# Side-chain chemistry at a nanobody interface with a core-binding domain

A surface that mixes opposite charges with nonpolar patches poses an awkward chemical problem: a binder must replace the water around each polar group it covers while also fitting the hydrocarbon beside it. The core-binding (CB) domain-containing protein of Xenorhabdus cabanillasii presents such a surface, with aspartates, a lysine, a histidine and leucines spread over helices and adjoining loops. The binder considered here is a 117-residue nanobody (VHH).

Target sequence: MRAAELERNGVSTQNDTEDLTVGDLLHKYLNDPDLGGKAGKTKKYVLNMLLDSDLSKLTLSELSVSHIIEYCKQRRSTGITPSTINHDVSYLTSVLKSAKPIYNIDYVSNPAYEARPLLIQMG

Starting nanobody: QVQLQESGGGLVQAGGSLRLSCKASGISVRDAIMTWYRQAPGKERELVALIASDGRRHTVDSVKGRFTISRDNVQNTVYLEMNNLKPEDTAVYYCNADDERTLKSYWGQGTQVTVSS

Modelled complex:
């Protein structure tokens, strides 16, 4: 297939930051001895659970408030308390905050932080 | 025992090119997030580029368009192609492997890159 060969040989001009996933950032954070390495067992458990979720497969640019809300709704449907879900979201908030200042990833959005008022209303 | 061995550093004139290599043993580069860091004298270590296990790449703005990270799964080696080098790129360059399976982090000993004006 000559079209497939040309595409394979093509040079990507995509912004590298847009290609990273939530999962990539979570792994980098969890392996960081000063951040994830110092996290308590509960925080590590929650972040590993997020790694196994559909959220982790989204790129950082794709991640939205609606994705956070939908994840939280699914968690509530299994009987998880709003308080527990708020802790899950707060841990993700701290991971997203680390992207620019710690890892030099040009990402300044924090959909997890932005979702908080809506999660309180859903209550 | 995981070992990472960097090579390819040296002295180069501004505008020149170098290719750094990081040969891994005891871990498959395919199963880790492989990262190049650098540390200049008197400065904090900083991330330069990474390649995720699925091949997604990130290069920081200061070196974007000049540096390219790549991976050879057969040779179990990660590369940093550095073009159009500037004196600001002078640093010790470190290879890092963040194992996605064990969540352990491994570091090489570093290779010196010196760019003269």
């Amino acid at each position: 297939m000559r079209a497939a060969e040309l595409e394979r040989n093509g040079v990507s001009t995509q912004n590298d930051t847009e290609d990273l996933t939530v999962g990539d950032l979570l792994h980098k954070y969890l392996n960081d001895p000063d951040l994830g390495g110092k996290a308590g067992k509960t925080k590590k458990y929650v972040l590993n659970m997020l790694l196994d979720s559909d959220l982790s497969k989204l790129t950082l640019s794709e991640l939205s408030v609606s994705h956070i809300i939908e994840y939280c709704k699914q968690r509530r449907s299994t009987g998880i308390t709003p308080s527990t879900i708020n802790h899950d979201v707060s841990y993700l908030t701290s991971v997203l905050k680390s992207a620019k200042p710690i890892y030099n990833i040009d990402y300044v959005s924090n959909p997890a932080y932005e979702a908080r008022p809506l999660l309180i209303q859903m209550g | 025992q995981v070992q990472l061995q960097e090579s390819g550093g040296g002295l180069v004139q501004a505008g020149g090119s170098l290719r750094l290599s990081c040969k891994a043993s005891g871990i498959s580069v395919r199963d880790a997030i492989m990262t190049w860091y650098r540390q200049a004298p008197g400065k904090e270590r900083e991330l330069v580029a990474l390649i995720a296990s699925d091949g997604r790449r990130h290069t920081v703005d200061s070196v974007k368009g000049r540096f390219t990270i790549s991976r050879d799964n057969v040779q179990n080696t990660v590369y940093l192609e550095m073009n159009n080098l500037k004196p600001e790129d002078t640093a010790v360059y470190y290879c890092n492997a963040d194992d996605e399976r064990t969540l352990k982090s491994y570091w090489g000993q570093g290779t010196q890159v010196t760019v003269s004006s």

All structures and binding outcomes below are computed predictions, not measurements. Residues are numbered sequentially along each chain, without an antibody numbering scheme.

In the starting model, the binder's T35, Y37, N96 and D98 converge on the target's K28, while its I33 lies against the target's D24, H27 and K28. CDR2 covers the target loop around L20, and CDR3 runs past the target's H27, L30 and N31. Each variant is built from and compared with the incumbent, the best design so far. Mutations always refer to the binder.

## D98Y

The CDR3 mutation D98Y scores far below the incumbent. The aspartate forms a salt bridge with the target's K28 and rests against its N31. Tyrosine is neutral and much larger, so it probably forfeits the charge pairing while crowding the site. The variant has no reliable docked model, and its own contacts are therefore unknown.

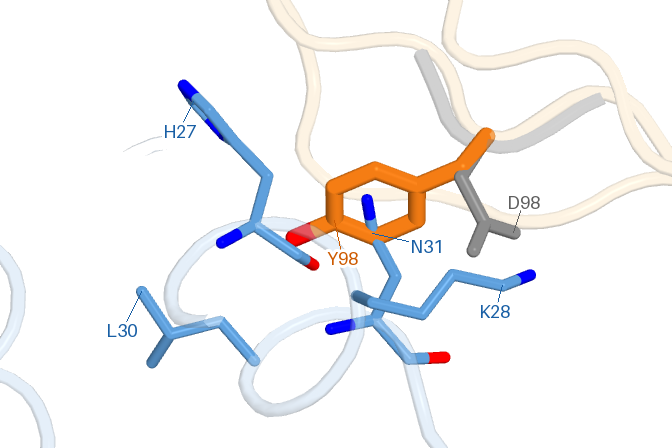
D98Y laid onto the earlier design's pose near target H27, K28, L30 and N31, with the old side chain gray, the new one orange and target residues blue. Only one of the repeated predictions is pictured each time, with dashes for its possible hydrogen bonds; the description keeps to bonds found in a majority of the models.

## H58Y+E100Y

H58Y+E100Y is predicted to diminish binding. In CDR2, H58 fits against the target's L20 and I105 and hydrogen-bonds to the backbone of its N104. In CDR3, E100 touches the target's H27 but lies near the like-charged D24. Tyrosine would remove that repulsion, yet both positions must accommodate a larger ring. The complex is modelled too uncertainly to show which mutation is responsible.

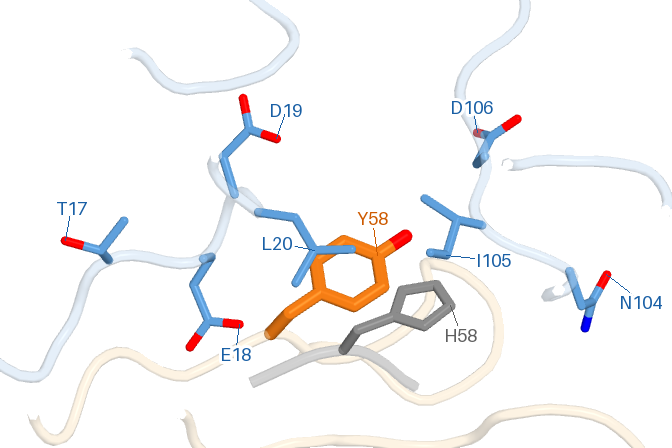
H58Y beside target residues T17 to L20 and N104 to D106.

## D98L

With D98L, the design falls far below the incumbent. Leucine is closer to aspartate in size and branches at the same carbon, but it offers the target's K28 no polar partner. Although no dependable pose emerges, the result suggests that lost charge and hydrogen bonding, more than bulk alone, account for the cost at this position.

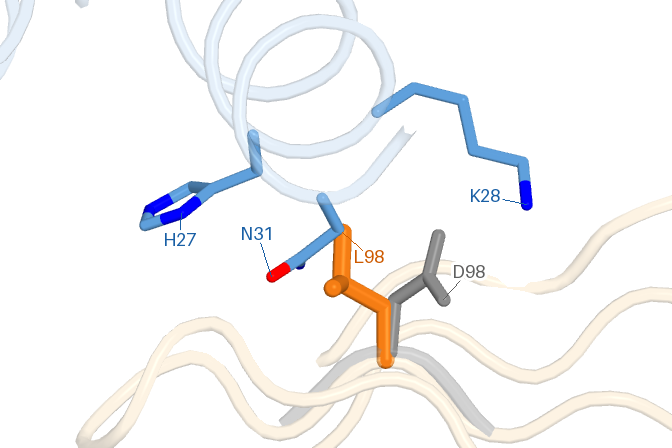
D98L placed on the earlier design's pose, with target H27, K28 and N31.

## T35Y+E100S

T35Y+E100S is predicted to diminish binding sharply. The hydroxyl of T35, in CDR1, hydrogen-bonds to the target's K28; tyrosine carries its hydroxyl much farther out and may not fit there. Serine at 100 removes an acid but leaves less side chain to meet the target's H27. Neither explanation can be checked, because the variant's placement is unresolved.

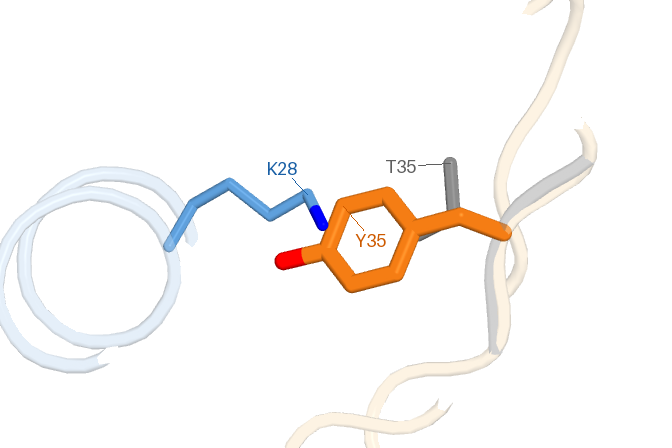
T35Y superimposed on the earlier design's pose beside target K28.

## E100N+L103Y

The CDR3 pair E100N+L103Y also scores far below the incumbent. Asparagine shortens and neutralizes the side chain near the target's D24, while tyrosine replaces a leucine that lies against the target's L30 and N31. No trustworthy arrangement is found. Evidently, neutralizing position 100 does not guarantee a gain when another contact changes with it.

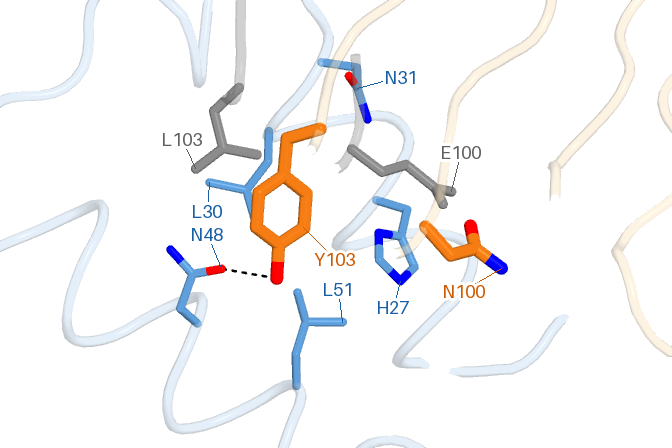
E100N and L103Y with target H27, L30, N31, N48 and L51.

## R57L+L103Y

Combining R57L with L103Y is predicted to diminish binding. R57, in CDR2, only grazes the target's D16, D19 and L20, though its charge may complement that acidic loop from a distance. The docking is again uncertain. L103Y is common to this variant and the previous one, which casts suspicion on the ring without isolating its effect.

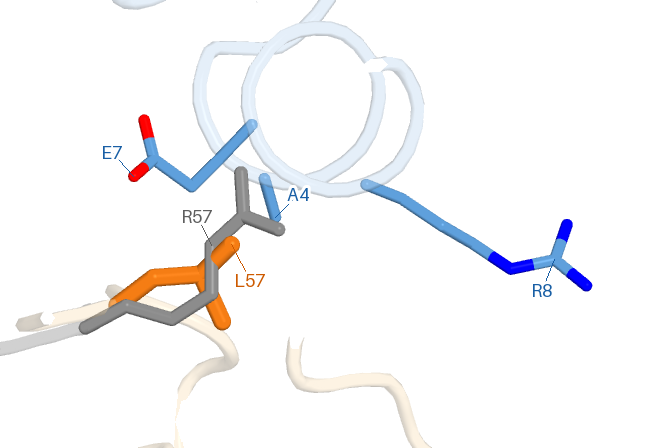
R57L shown with target A4, E7 and R8.

## D98E+L103I

D98E+L103I scores far below the incumbent, conservative as both mutations appear. Glutamate keeps the charge that pairs with the target's K28 but extends it by a methylene group. Isoleucine moves the branch of the side chain that meets the target's L30 and N31. Exact geometry may matter at either site, and without a credible pose the two cannot be separated.

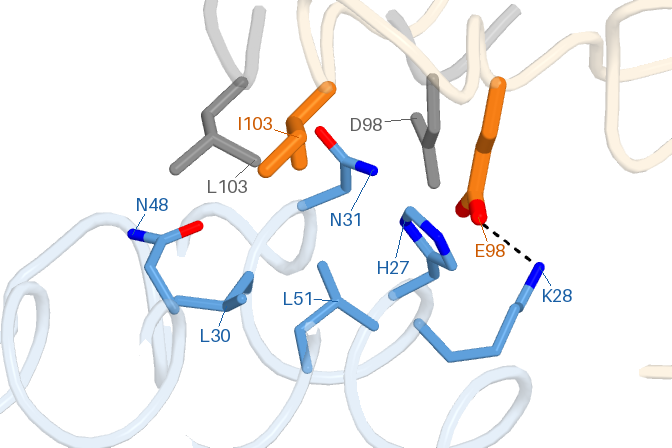
D98E and L103I among target H27, K28, L30, N31, N48 and L51.

## E100R

E100R is predicted to boost binding and becomes the incumbent. Where glutamate sat near the target's D24, arginine lies along the target's H27 and L51 and reaches its D52 to form a salt bridge. The backbone at 100 now hydrogen-bonds to H27, and the binder's D98 and D99 gain backbone hydrogen bonds to the target's H27 and N31, respectively.

Arginine plausibly suits this spot because its long aliphatic stem can cover nonpolar surface while its positive tip meets a carboxylate. The gains at neighboring positions suggest that the CDR3 loop as a whole sits better.

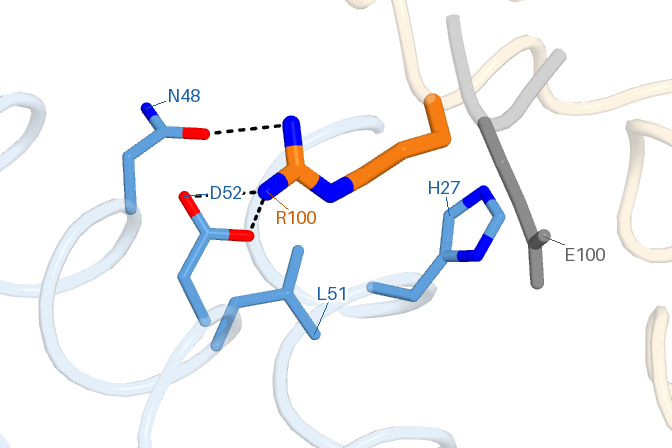
E100R with target H27, N48, L51 and D52.

## I33Q+S105H

Against the new incumbent, I33Q+S105H is predicted to diminish binding greatly. I33, in CDR1, provides a nonpolar surface for the target's D24, H27 and K28, whereas S105 in CDR3 merely brushes its N31. Placing a flexible amide in the more enclosed position seems the likelier problem, but the variant cannot be docked with confidence and the histidine may contribute.

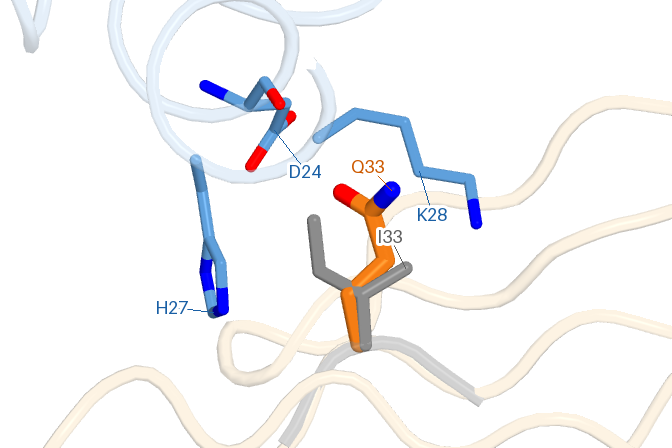
I33Q laid onto the earlier design's pose against target D24, H27 and K28.

## D98L with R100 present

D98L, now made alongside R100, again scores far below the incumbent. Here D98 bonds to the target's H27 through its backbone, in addition to pairing with K28 and touching N31. The leucine variant yields no settled complex, so the new salt bridge to the target's D52 apparently cannot substitute for the one to K28.

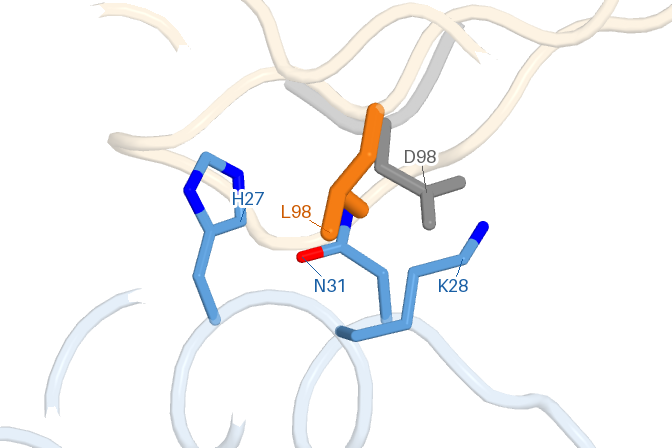
D98L overlaid on the earlier design's pose, with target H27, K28 and N31.

## D31N+R100E

D31N+R100E scores below the incumbent. The binder's position 31, in CDR1, has no persistent target contact as either residue. Restoring E100 gives up the contacts with the target's L51 and D52, returns an acid to the vicinity of D24, and removes the backbone hydrogen bonds gained with arginine.

The binder's R56 acquires a salt bridge to the target's D24, and the binder's D54 no longer sits close to that acid, but these changes do not compensate. The reversion most likely explains the loss, since it mirrors the gain from E100R alone.

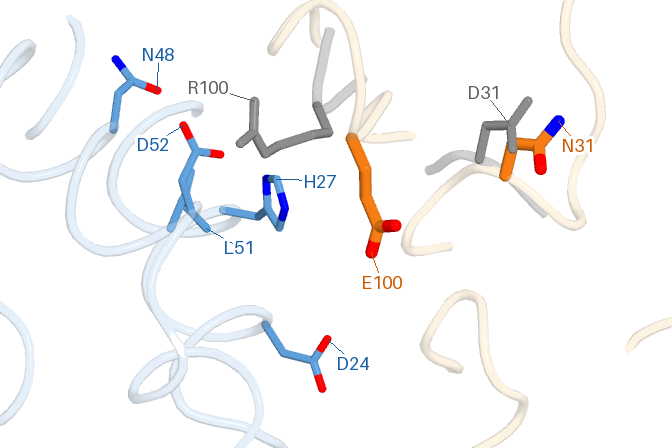
R100E and D31N, shown with target D24, H27, N48, L51 and D52.

## D99A

D99A scores about level with the incumbent and is not retained. This CDR3 residue engages the target through its backbone, bonding to N31 as aspartate and to H27 as alanine. The binder's R100 also gains a hydrogen bond to the backbone of the target's L51. The carboxylate at 99 thus appears dispensable, as expected where the main chain makes the contact.

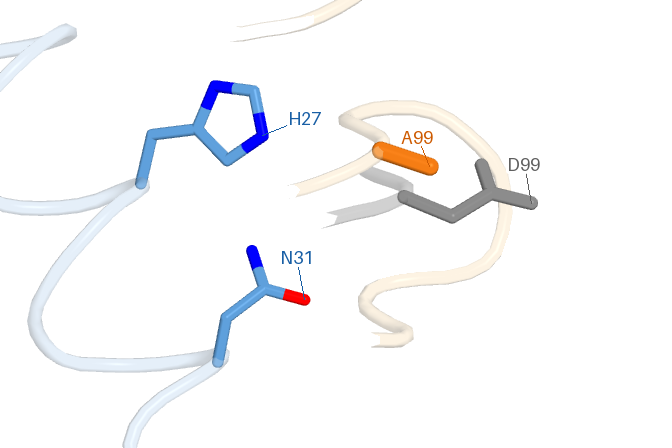
D99A beside target H27 and N31.

## R56K

Predicted binding diminishes steeply with R56K. In CDR2, R56 hydrogen-bonds to the backbone of the target's D19 and leans on its T21. Lysine preserves the charge but has less reach and lacks the flat guanidinium group with its spread of donors. The variant has no well-defined pose, so a need for arginine's shape remains an inference.

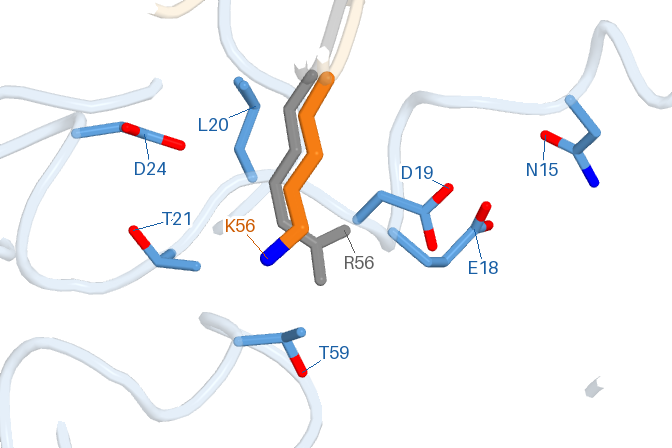
R56K with target N15, E18 to T21, D24 and T59.

## I33V

I33V scores far below the incumbent. Valine lacks just one methylene of the isoleucine that fits against the target's D24, H27 and K28. No convincing complex is obtained, but so large an effect from so small a change suggests that the position must be filled closely, and that nonpolar character alone is insufficient.

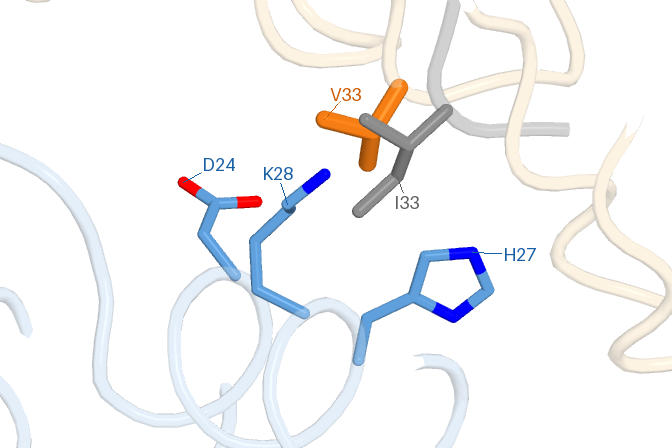
I33V set onto the earlier design's pose, next to target D24, H27 and K28.

## D54S+S105T

D54S+S105T is predicted to boost binding, and both mutations pass into the incumbent. In CDR2, D54 placed a negative charge near the target's D24; serine hydrogen-bonds to it instead, and the binder's A52 now rests against the same residue. T105 makes only glancing contact with the target's N31 and P33. Exchanging repulsion for a hydrogen bond is the more obvious explanation, although neither mutation is tested alone.

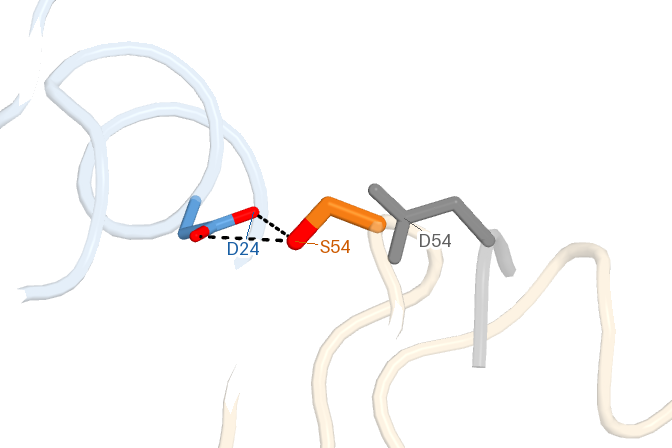
D54S beside target D24.

## H58T

H58T drops the design far below the incumbent. Threonine can form hydrogen bonds, but it is probably too short to reach the backbone of the target's N104 while covering its L20 and I105. Its binding mode is left undetermined. Together with the earlier tyrosine variant, which carried a second mutation, this points to a site matched to histidine's size and polarity.

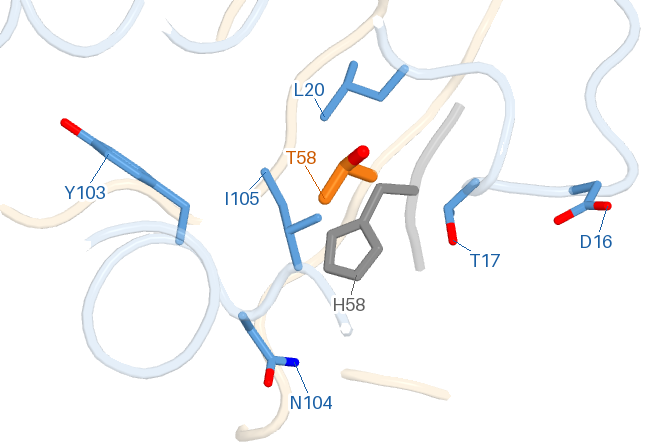
H58T with target D16, T17, L20, Y103, N104 and I105.

## L103Q

L103Q scores above the incumbent and replaces it. By this stage L103 contacts the target through a backbone hydrogen bond to N31; glutamine instead hydrogen-bonds to the target's N48. The gain comes despite the loss of the backbone bond between the binder's R100 and the target's H27. A flexible amide can plausibly reach and satisfy N48 in a way that leucine cannot. Tyrosine and isoleucine appear here only in double mutants of the starting design, so they are not direct comparisons.

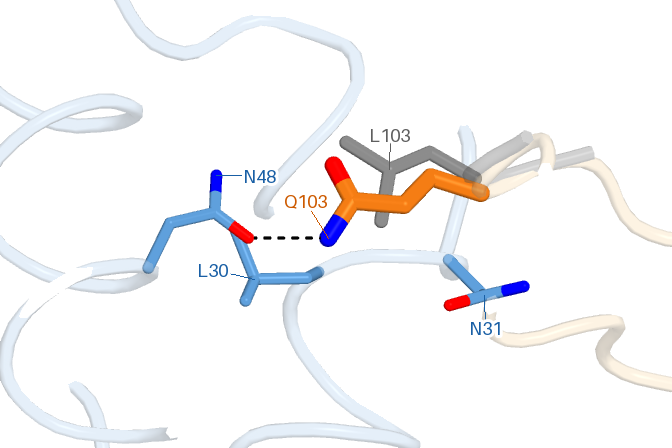
L103Q near target L30, N31 and N48.

## The resulting design

The best design overall carries D54S+E100R+L103Q+S105T and scores far above the starting nanobody, with an interface predicted at moderate confidence. In this model the binder's T105 rests on the target's P33, while the hydrogen bond from S54 is no longer a clear feature.

Final nanobody: QVQLQESGGGLVQAGGSLRLSCKASGISVRDAIMTWYRQAPGKERELVALIASSGRRHTVDSVKGRFTISRDNVQNTVYLEMNNLKPEDTAVYYCNADDRRTQKTYWGQGTQVTVSS

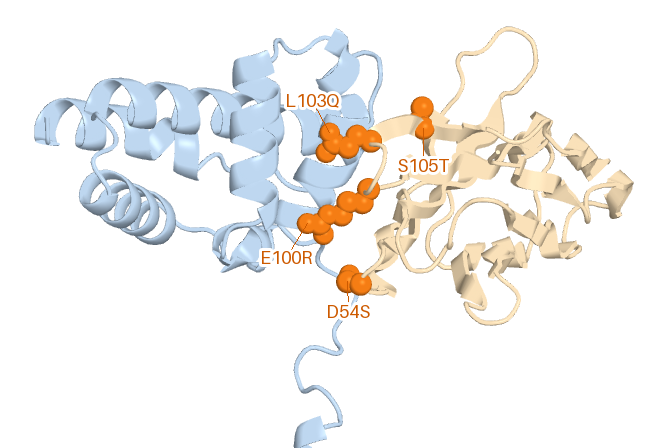
The whole final complex, with the target pale blue, the binder pale orange and side chains that differ from the start as orange spheres.

## What the target asks of a binder

The predictions favor a polar cradle for the target's K28, formed by aspartate at binder position 98 with T35, Y37 and N96, and a full-length isoleucine alongside at 33. On the target's loops they favor arginine at 56, for the D19 backbone, and histidine at 58, for L20, I105 and the backbone of Y103 and N104.

Elsewhere, the preferred side chains complement nearby polar groups: arginine at 100 to span the target's L51 and reach D52, glutamine at 103 to meet N48, and probably a small neutral residue at 54 beside D24. Position 99 tolerates alanine.

The models argue against acids near the target's D24, against nonpolar or aromatic replacements for D98, and against shortening the side chains at 33, 56 and 58. No variant that introduces an aromatic ring improves predicted binding, and even exchanges as mild as I33V and R56K carry a large computed cost.